# Mutating a minibinder against a TetR family regulator

The target was a TetR family transcriptional regulator from Rhodobacterales.

Target sequence: MARLEKTDWLDFALSELAEKGHDALKAQTLAAGLGVTRGSFYWHFEDLEAFKRDLIAHWTDRTTEELVRAVVREGDAQAQLVGLMARAFRSGASMERAVRAWATADDHVASLVAAVDWRRIRFAEQLLAALGVAEAEIGPRARMLYWASIGRLMMAHPEDQGLSEAEIVKLAALMQR

Starting binder sequence: SRFTFTDFIRALSRLAGRHRGDPERLRREMYRLIRRLYERGDITEEEAREYLEHFRAFRRVRRS

Co-folded model of the target and the binder:
Amino acid sequence: MARLEKTDWLDFALSELAEKGHDALKAQTLAAGLGVTRGSFYWHFEDLEAFKRDLIAHWTDRTTEELVRAVVREGDAQAQLVGLMARAFRSGASMERAVRAWATADDHVASLVAAVDWRRIRFAEQLLAALGVAEAEIGPRARMLYWASIGRLMMAHPEDQGLSEAEIVKLAALMQR
Amino acid sequence: SRFTFTDFIRALSRLAGRHRGDPERLRREMYRLIRRLYERGDITEEEAREYLEHFRAFRRVRRS
Repeated sequence: MARLEKTDWLDFALSELAEKGHDALKAQTLAAGLGVTRGSFYWHFEDLEAFKRDLIAHWTDRTTEELVRAVVREGDAQAQLVGLMARAFRSGASMERAVRAWATADDHVASLVAAVDWRRIRFAEQLLAALGVAEAEIGPRARMLYWASIGRLMMAHPEDQGLSEAEIVKLAALMQR
Repeated sequence: SRFTFTDFIRALSRLAGRHRGDPERLRREMYRLIRRLYERGDITEEEAREYLEHFRAFRRVRRS
């Protein structure tokens, strides 16, 4: 029988977080869901706080750094902006909503999420700069784009609020004027 | 770059946990880490500046 790796625990925990919220993030609960003992959890993680820190880093990689890597491989800067917006405005909401709810209950999580917010805004700024957007406009446009993407995910029915592919292309053209 | 934003989040989270209740110690350790990474060539000057911005955002939430 194959032994679980650290990333197996983190992937499962992200899934549980997205479905059930941060109350599911307990060693016994996660172990039961994976069909293993609580002792197996402590083989990989010193304690629950170390696990939560690793989980936030894992979430960061899956939702921010993987997105950045994928976007930068797409065509020219215009294609990259369209690709960023497609990912931001057509994605599901459950994981982001769960992490942001967790942040309201945990100041450490809130502080880490703030660093991630700034990272995401900075990436949008870099794309707008590459498109020749005037320096004074880059910051405000990147923030509005990002705030809109988060705002959509926090709507009561976020899947009904997605942008079509055609709408994304038109808005990307507007954002780079 | 050899040092990624995910590595930064992991380092920040670990140091913030280690220096709970001592924000000035955390600030010094984070600045020291970022400076050392730049000096070793693990990050560029631009990346160092960006990591400092991210750290400042982290700190603003903890002050409120």

Nothing was measured in the lab: every structure and every effect came from a prediction model's view of the interface.

## Design 1: H54W

H54, on the binder's third helix, lay against target W118 and R119, and the first mutation enlarged it to tryptophan. The change was computed to be unfavorable, so the starting sequence remained the parent. The model could not place this variant reliably, which left no new contacts to inspect. An indole may simply be too bulky beside those large target side chains.

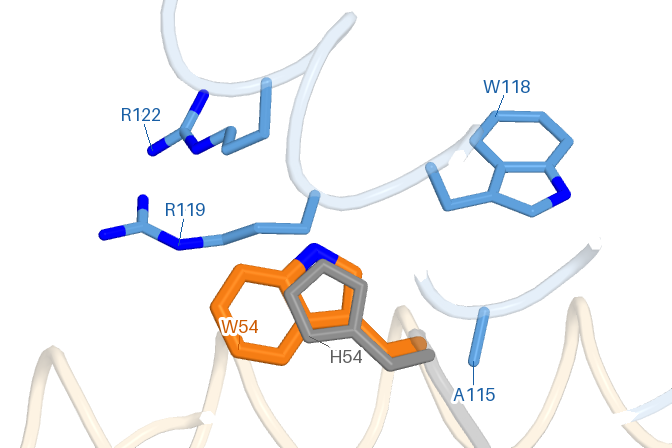
H54W, with the old side chain in gray, the new one in orange, and target A115, W118, R119 and R122 in blue. Only one of the repeated predictions is pictured each time, with dashes for its possible hydrogen bonds; some don't hold up in repeat predictions, and the text doesn't count them.

## Design 2: S13L

On the binder's first helix, S13 touched target R53 and L112 and hydrogen-bonded to H108. Replacing it with leucine was expected to reduce affinity, and the serine stayed. No dependable pose emerged. Leucine has no hydroxyl to offer H108 and needs more room, and either difference could have mattered.

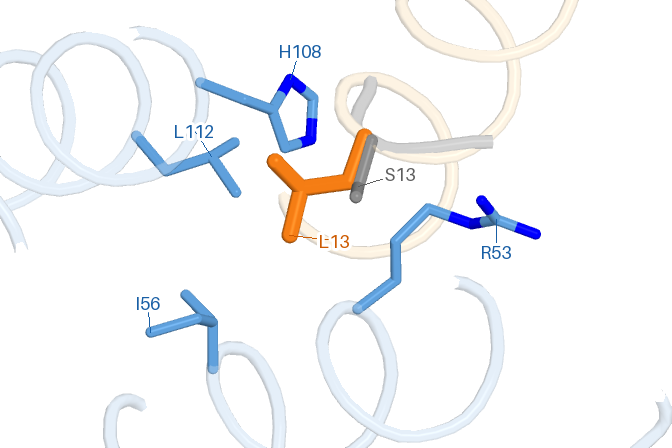
S13L laid onto the parent's pose, near target R53, I56, H108 and L112.

## Design 3: F58Y

Binder F58, in helix 3, rested on target S111 and L112, and this mutation added a hydroxyl to its ring. By the model, the design was about as likely to bind as the parent, and it was not adopted. Y58 kept the old contacts and reached target H108, both packing against it and forming a hydrogen bond. Meanwhile binder S13 lost touch with target L112, so gain and loss may have canceled.

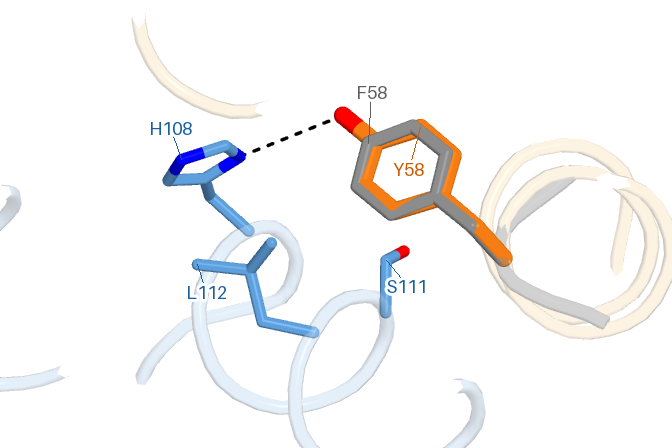
F58Y beside target H108, S111 and L112.

## Design 4: E50T

Threonine replaced binder E50, a helix 3 residue that formed a salt bridge with target R122 and a hydrogen bond with Q126. This made binding less likely, by the model, and glutamate was retained. The predicted arrangement was too uncertain to interpret, but a short, neutral side chain cannot pair charges with the arginine and would probably fall short of the glutamine.

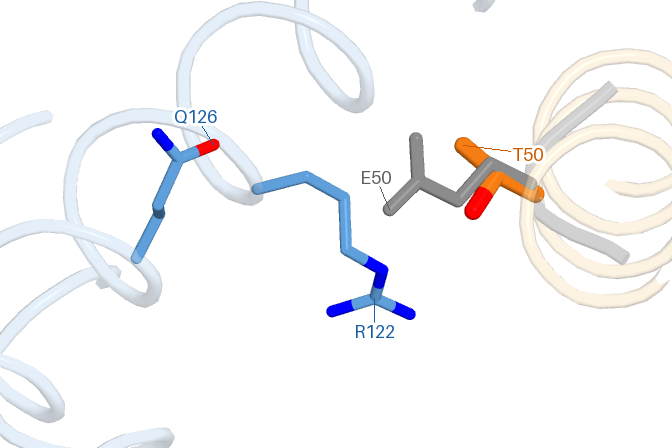
E50T with target R122 and Q126.

## Design 5: R62W

In the loop after the binder's third helix, R62 hydrogen-bonded to target H108 and leaned on S111. Its mutation to tryptophan was computed to be favorable, and this design became the parent. W62 gave up the bond to H108, stayed against S111 and gained a backbone hydrogen bond with that serine. The broad ring may have settled the binder's tail onto the target helix better than a flexible arginine did.

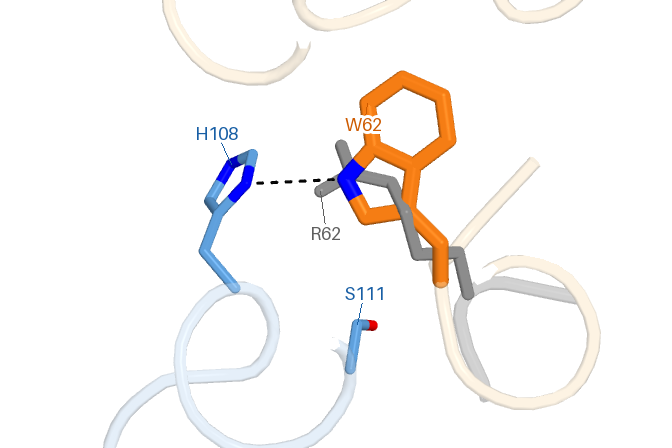
R62W next to target H108 and S111.

## Design 6: F58Y

With W62 now present, tyrosine was tried again at binder F58, the ring lying on target S111 and L112. This time it was expected to reduce affinity, and it was dropped. Y58 made the same contacts as before, including the hydrogen bond to target H108, but binder I9 came away from target V116. That loss of nonpolar packing may explain the difference. A mutation that looked neutral in one parent did not stay neutral in the next.

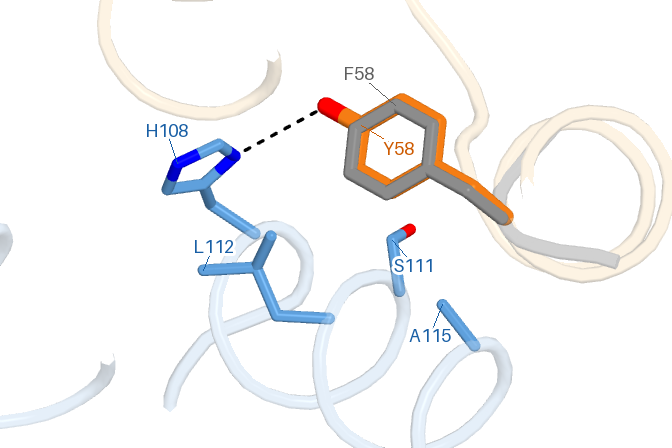
F58Y among target H108, S111, L112 and A115.

## Design 7: F58L

Leucine came next at binder position 58, keeping a hydrophobic group where the ring had met target S111 and L112. The result was far less likely to bind, by the model, and F58 was kept. There was no trustworthy complex to examine. Taken with the tyrosine results, this suggested that the site suits the reach and flat face of phenylalanine, with nothing to gain from an added hydroxyl.

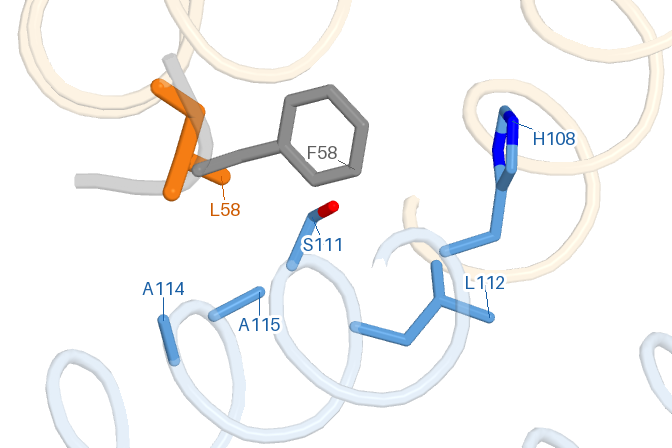
F58L with target H108, S111, L112, A114 and A115.

## Design 8: E50K

This mutation reversed the charge of binder E50, the partner of target R122 and Q126. It was computed to be strongly unfavorable and was discarded. The model found no convincing placement, but lysine would presumably bring a positive charge up against the arginine. Both substitutions at this position were consistent with a preference for an acid there.

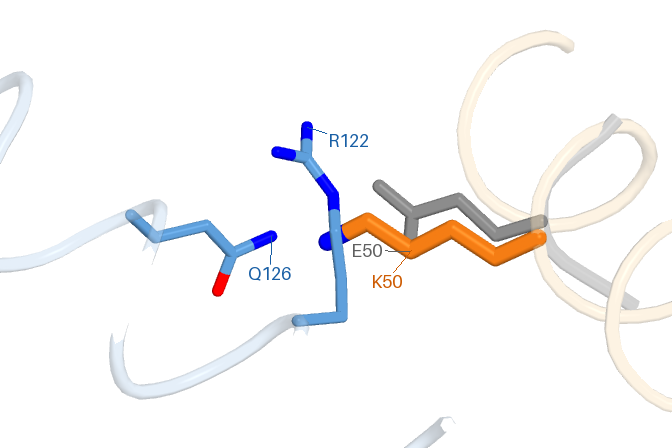
E50K superimposed on the parent's pose, with target R122 and Q126.

## Design 9: H54D

Binder H54, which had packed against target W118 and R119, was now changed to aspartate. The mutation was expected to enhance affinity and was carried forward alongside R62W. The new D54 left W118, stayed against R119 and formed salt bridges with target R119 and R122. A compact carboxylate probably suited this basic patch better than either histidine or tryptophan.

Helix 1 contacts shifted too. Binder F5 gained a backbone hydrogen bond with target E65, while binder T6 lost its hydrogen bond to target D61 and binder I9 lost contact with target I56.

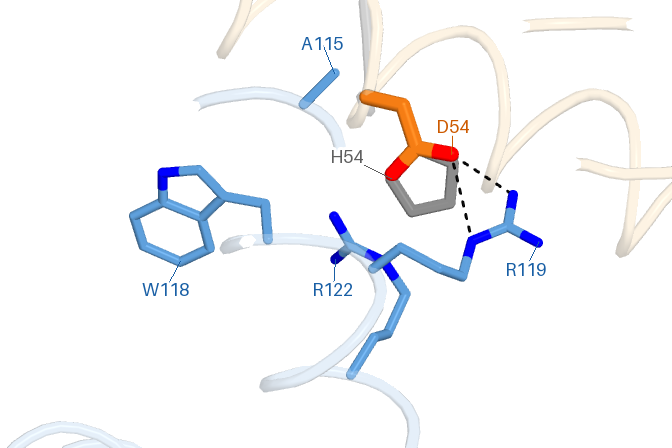
H54D facing target A115, W118, R119 and R122.

## Design 10: T6S

T6, in the binder's first helix, sat against target A57 and D61, and mutation to serine removed its methyl group. The model rated this design more likely to bind, making it the new parent. S6 kept those neighbors, added target T60, and hydrogen-bonded with target E65 through both backbone and side chain.

Farther away, binder R14 met target R53, and binder E50 gained a salt bridge to target R119 and a backbone hydrogen bond with R122. Losing the branch may have let the whole binder seat a little differently.

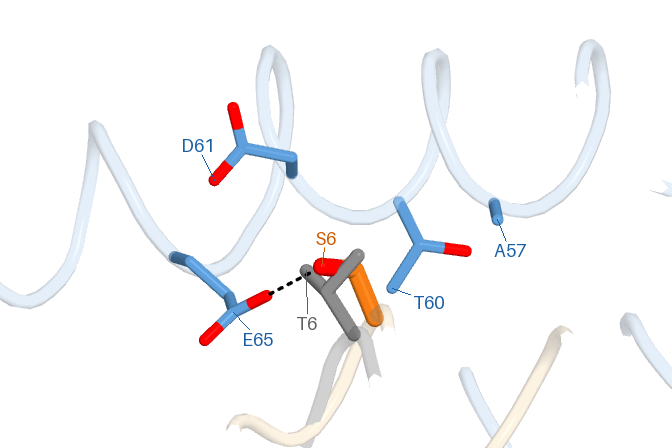
T6S near target A57, T60, D61 and E65.

## Design 11: I9L

In the parent, I9 of binder helix 1 contacted the hydrophobic target residues I56 and V116. Swapping it for its isomer leucine was computed to be unfavorable, so isoleucine remained. L9 touched target T60 instead, while binder F5 lost target T64 and binder S6 lost target T60 and D61. With size unchanged, the likely cause was shape: moving the branch point seemed to spoil both the local fit and that of the neighbors.

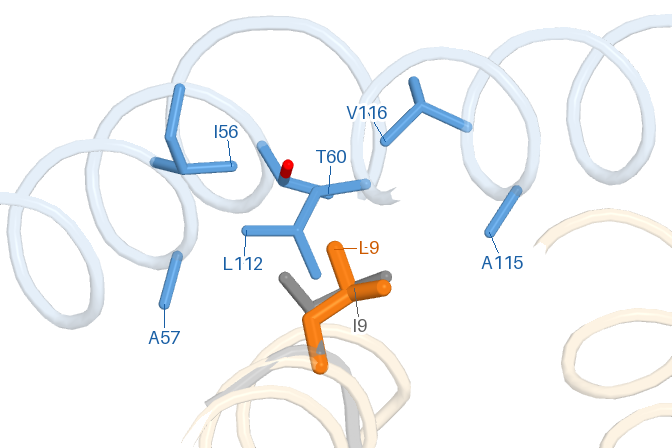
I9L among target I56, A57, T60, L112, A115 and V116.

## Design 12: I9T

Threonine was then placed at binder I9, preserving the beta branch of the residue that lay between target I56 and V116. A large reduction in affinity was expected, and the parent was unchanged. The binder could not be positioned with any certainty. Threonine is shorter and polar, so branching alone was apparently not enough, and the site seemed to need isoleucine's nonpolar bulk as well.

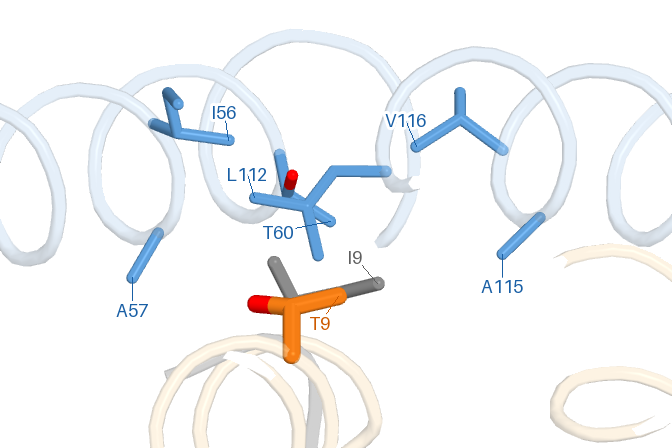
I9T with target I56, A57, T60, L112, A115 and V116.

## Design 13: R14Y

Binder R14, on helix 1, had come to lie against target R53, and it was mutated to tyrosine. The substitution was computed to be favorable and joined the parent. Y14 touched the same arginine, so the contacts alone did not explain the gain. Plausibly, it removed repulsion between positive charges and offered an aromatic face to the guanidinium group.

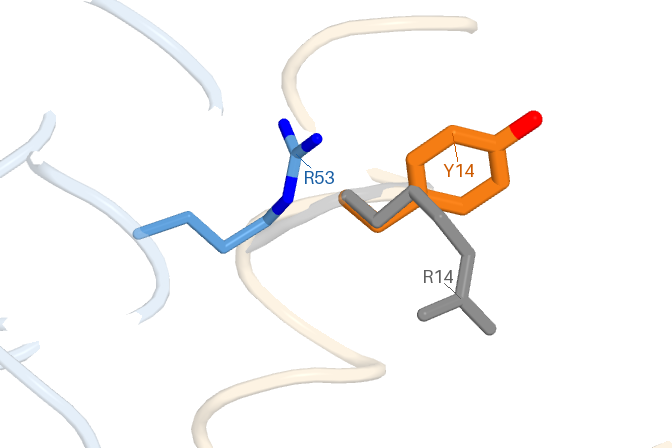
R14Y beside target R53.

## Design 14: R10K

A turn earlier on that helix, binder R10 packed against target R53 and A57 and formed a salt bridge with target D54. Lysine in its place was expected to leave affinity essentially unchanged, and the parent kept arginine. K10 reproduced all of those interactions, although it also came near the like charge of target K6. Either long, basic side chain appeared able to do the job.

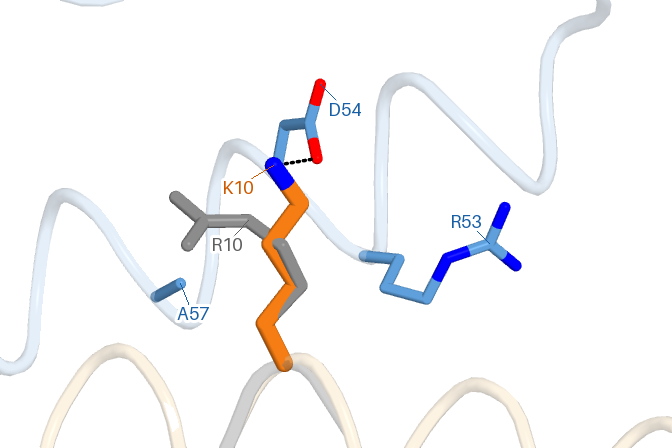
R10K with target R53, D54 and A57.

## Design 15: D54E

The binder's own D54, which bridged target R119 and R122, was lengthened by a methylene to glutamate. Binding became less likely, by the model, and aspartate was retained. E54 lay against target W118 and R119 and still paired with R119, but no longer with R122.

Nearby, binder E50 lost its salt bridge to target R119 and its backbone hydrogen bond with R122, and binder E53 moved from target R122 to W118. Binder I9 picked up target T60. The extra length probably disturbed the charge network by more than the added packing could repay.

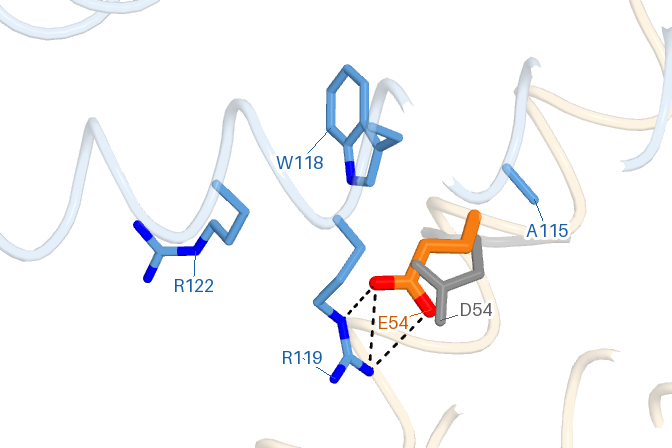
D54E near target A115, W118, R119 and R122.

## Design 16: A16V

A16, in binder helix 1, only grazed target H108 before it was enlarged to valine. This was computed to be highly unfavorable, and the mutation was not kept. V16 made fuller contact with H108, and binder I9 gained target I56 and T60. However, binder E50 lost its salt bridges to target R119 and R122, and binder V61 left target A110. The added bulk may have acted as a wedge, tilting helix 3 away from its partners.

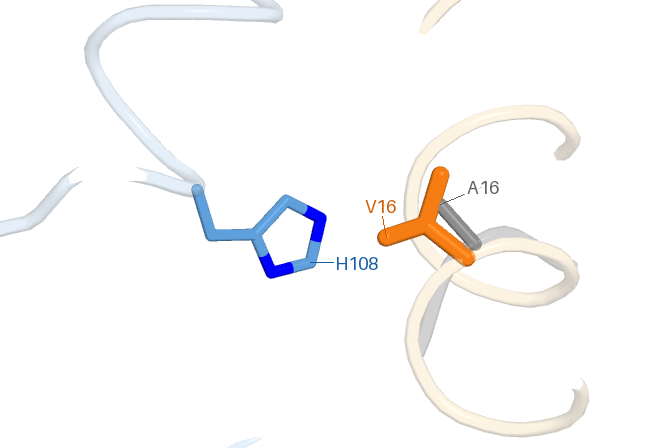
A16V next to target H108.

## Design 17: R10P

Proline replaced binder R10, which touched target R53 and A57 and paired with target D54. The mutation was expected to reduce affinity sharply and was set aside. P10 still met R53 and A57, but the salt bridge was gone. Binder I9 traded target V116 for I56 and L112, and binder W62 gained target H108. Unlike lysine, proline removes the charge and also the backbone NH that a helix relies on, and both losses could have contributed.

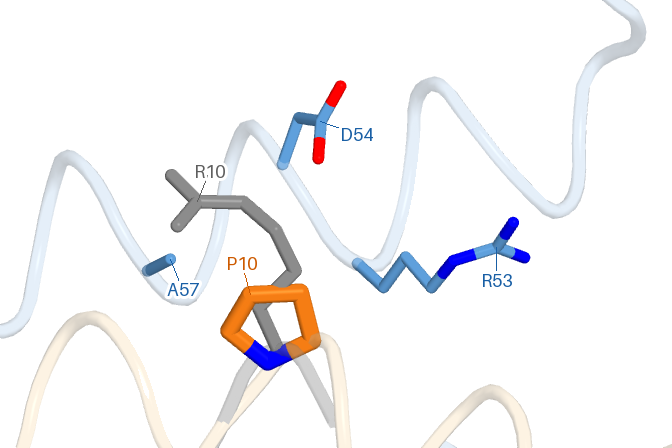
R10P beside target R53, D54 and A57.

## The final design

The best overall was design 13, carrying T6S/R14Y/H54D/R62W. By the model, it was far more likely to bind than the starting binder, and its interface was predicted with confidence.

Final binder sequence: SRFTFSDFIRALSYLAGRHRGDPERLRREMYRLIRRLYERGDITEEEAREYLEDFRAFRRVWRS

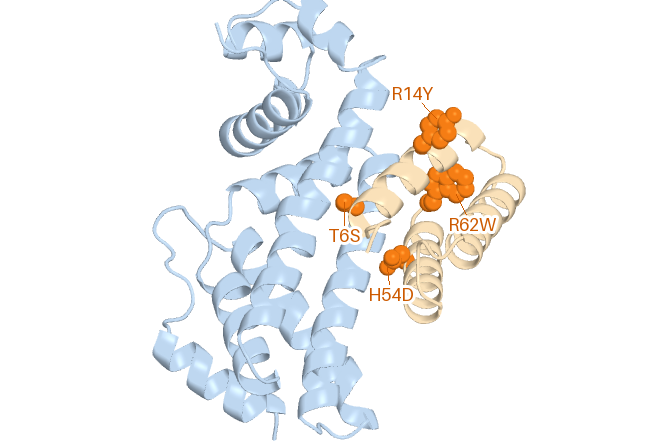
The whole final complex, with the target in pale blue, the binder in pale orange and the T6S/R14Y/H54D/R62W side chains as orange spheres.

## What this target wants from a binder

The predictions favored an interface carried by binder helices 1 and 3 and the closing loop. Opposite target R119 and R122, they called for acids: glutamate at binder position 50 and the shorter aspartate at 54. Opposite target D54, they accepted arginine or lysine at binder position 10.

Nonpolar sites depended on shape, with isoleucine preferred at binder position 9, against target V116, and phenylalanine at 58, against target S111 and L112. Aromatic residues were favored over arginine at binder positions 14 and 62, and small ones at 6 and 13 (serine) and 16 (alanine). Binder F5, L12, E53, A57 and V61 also lined the interface, but were never varied.

The predictions argued against removing or reversing the charge at binder position 50, putting tryptophan or glutamate at 54, adding bulk at 13 or 16, and placing proline at 10. They also gave reason to be wary of conservative-looking swaps at 9 and 58, where no substitute improved on the original side chain.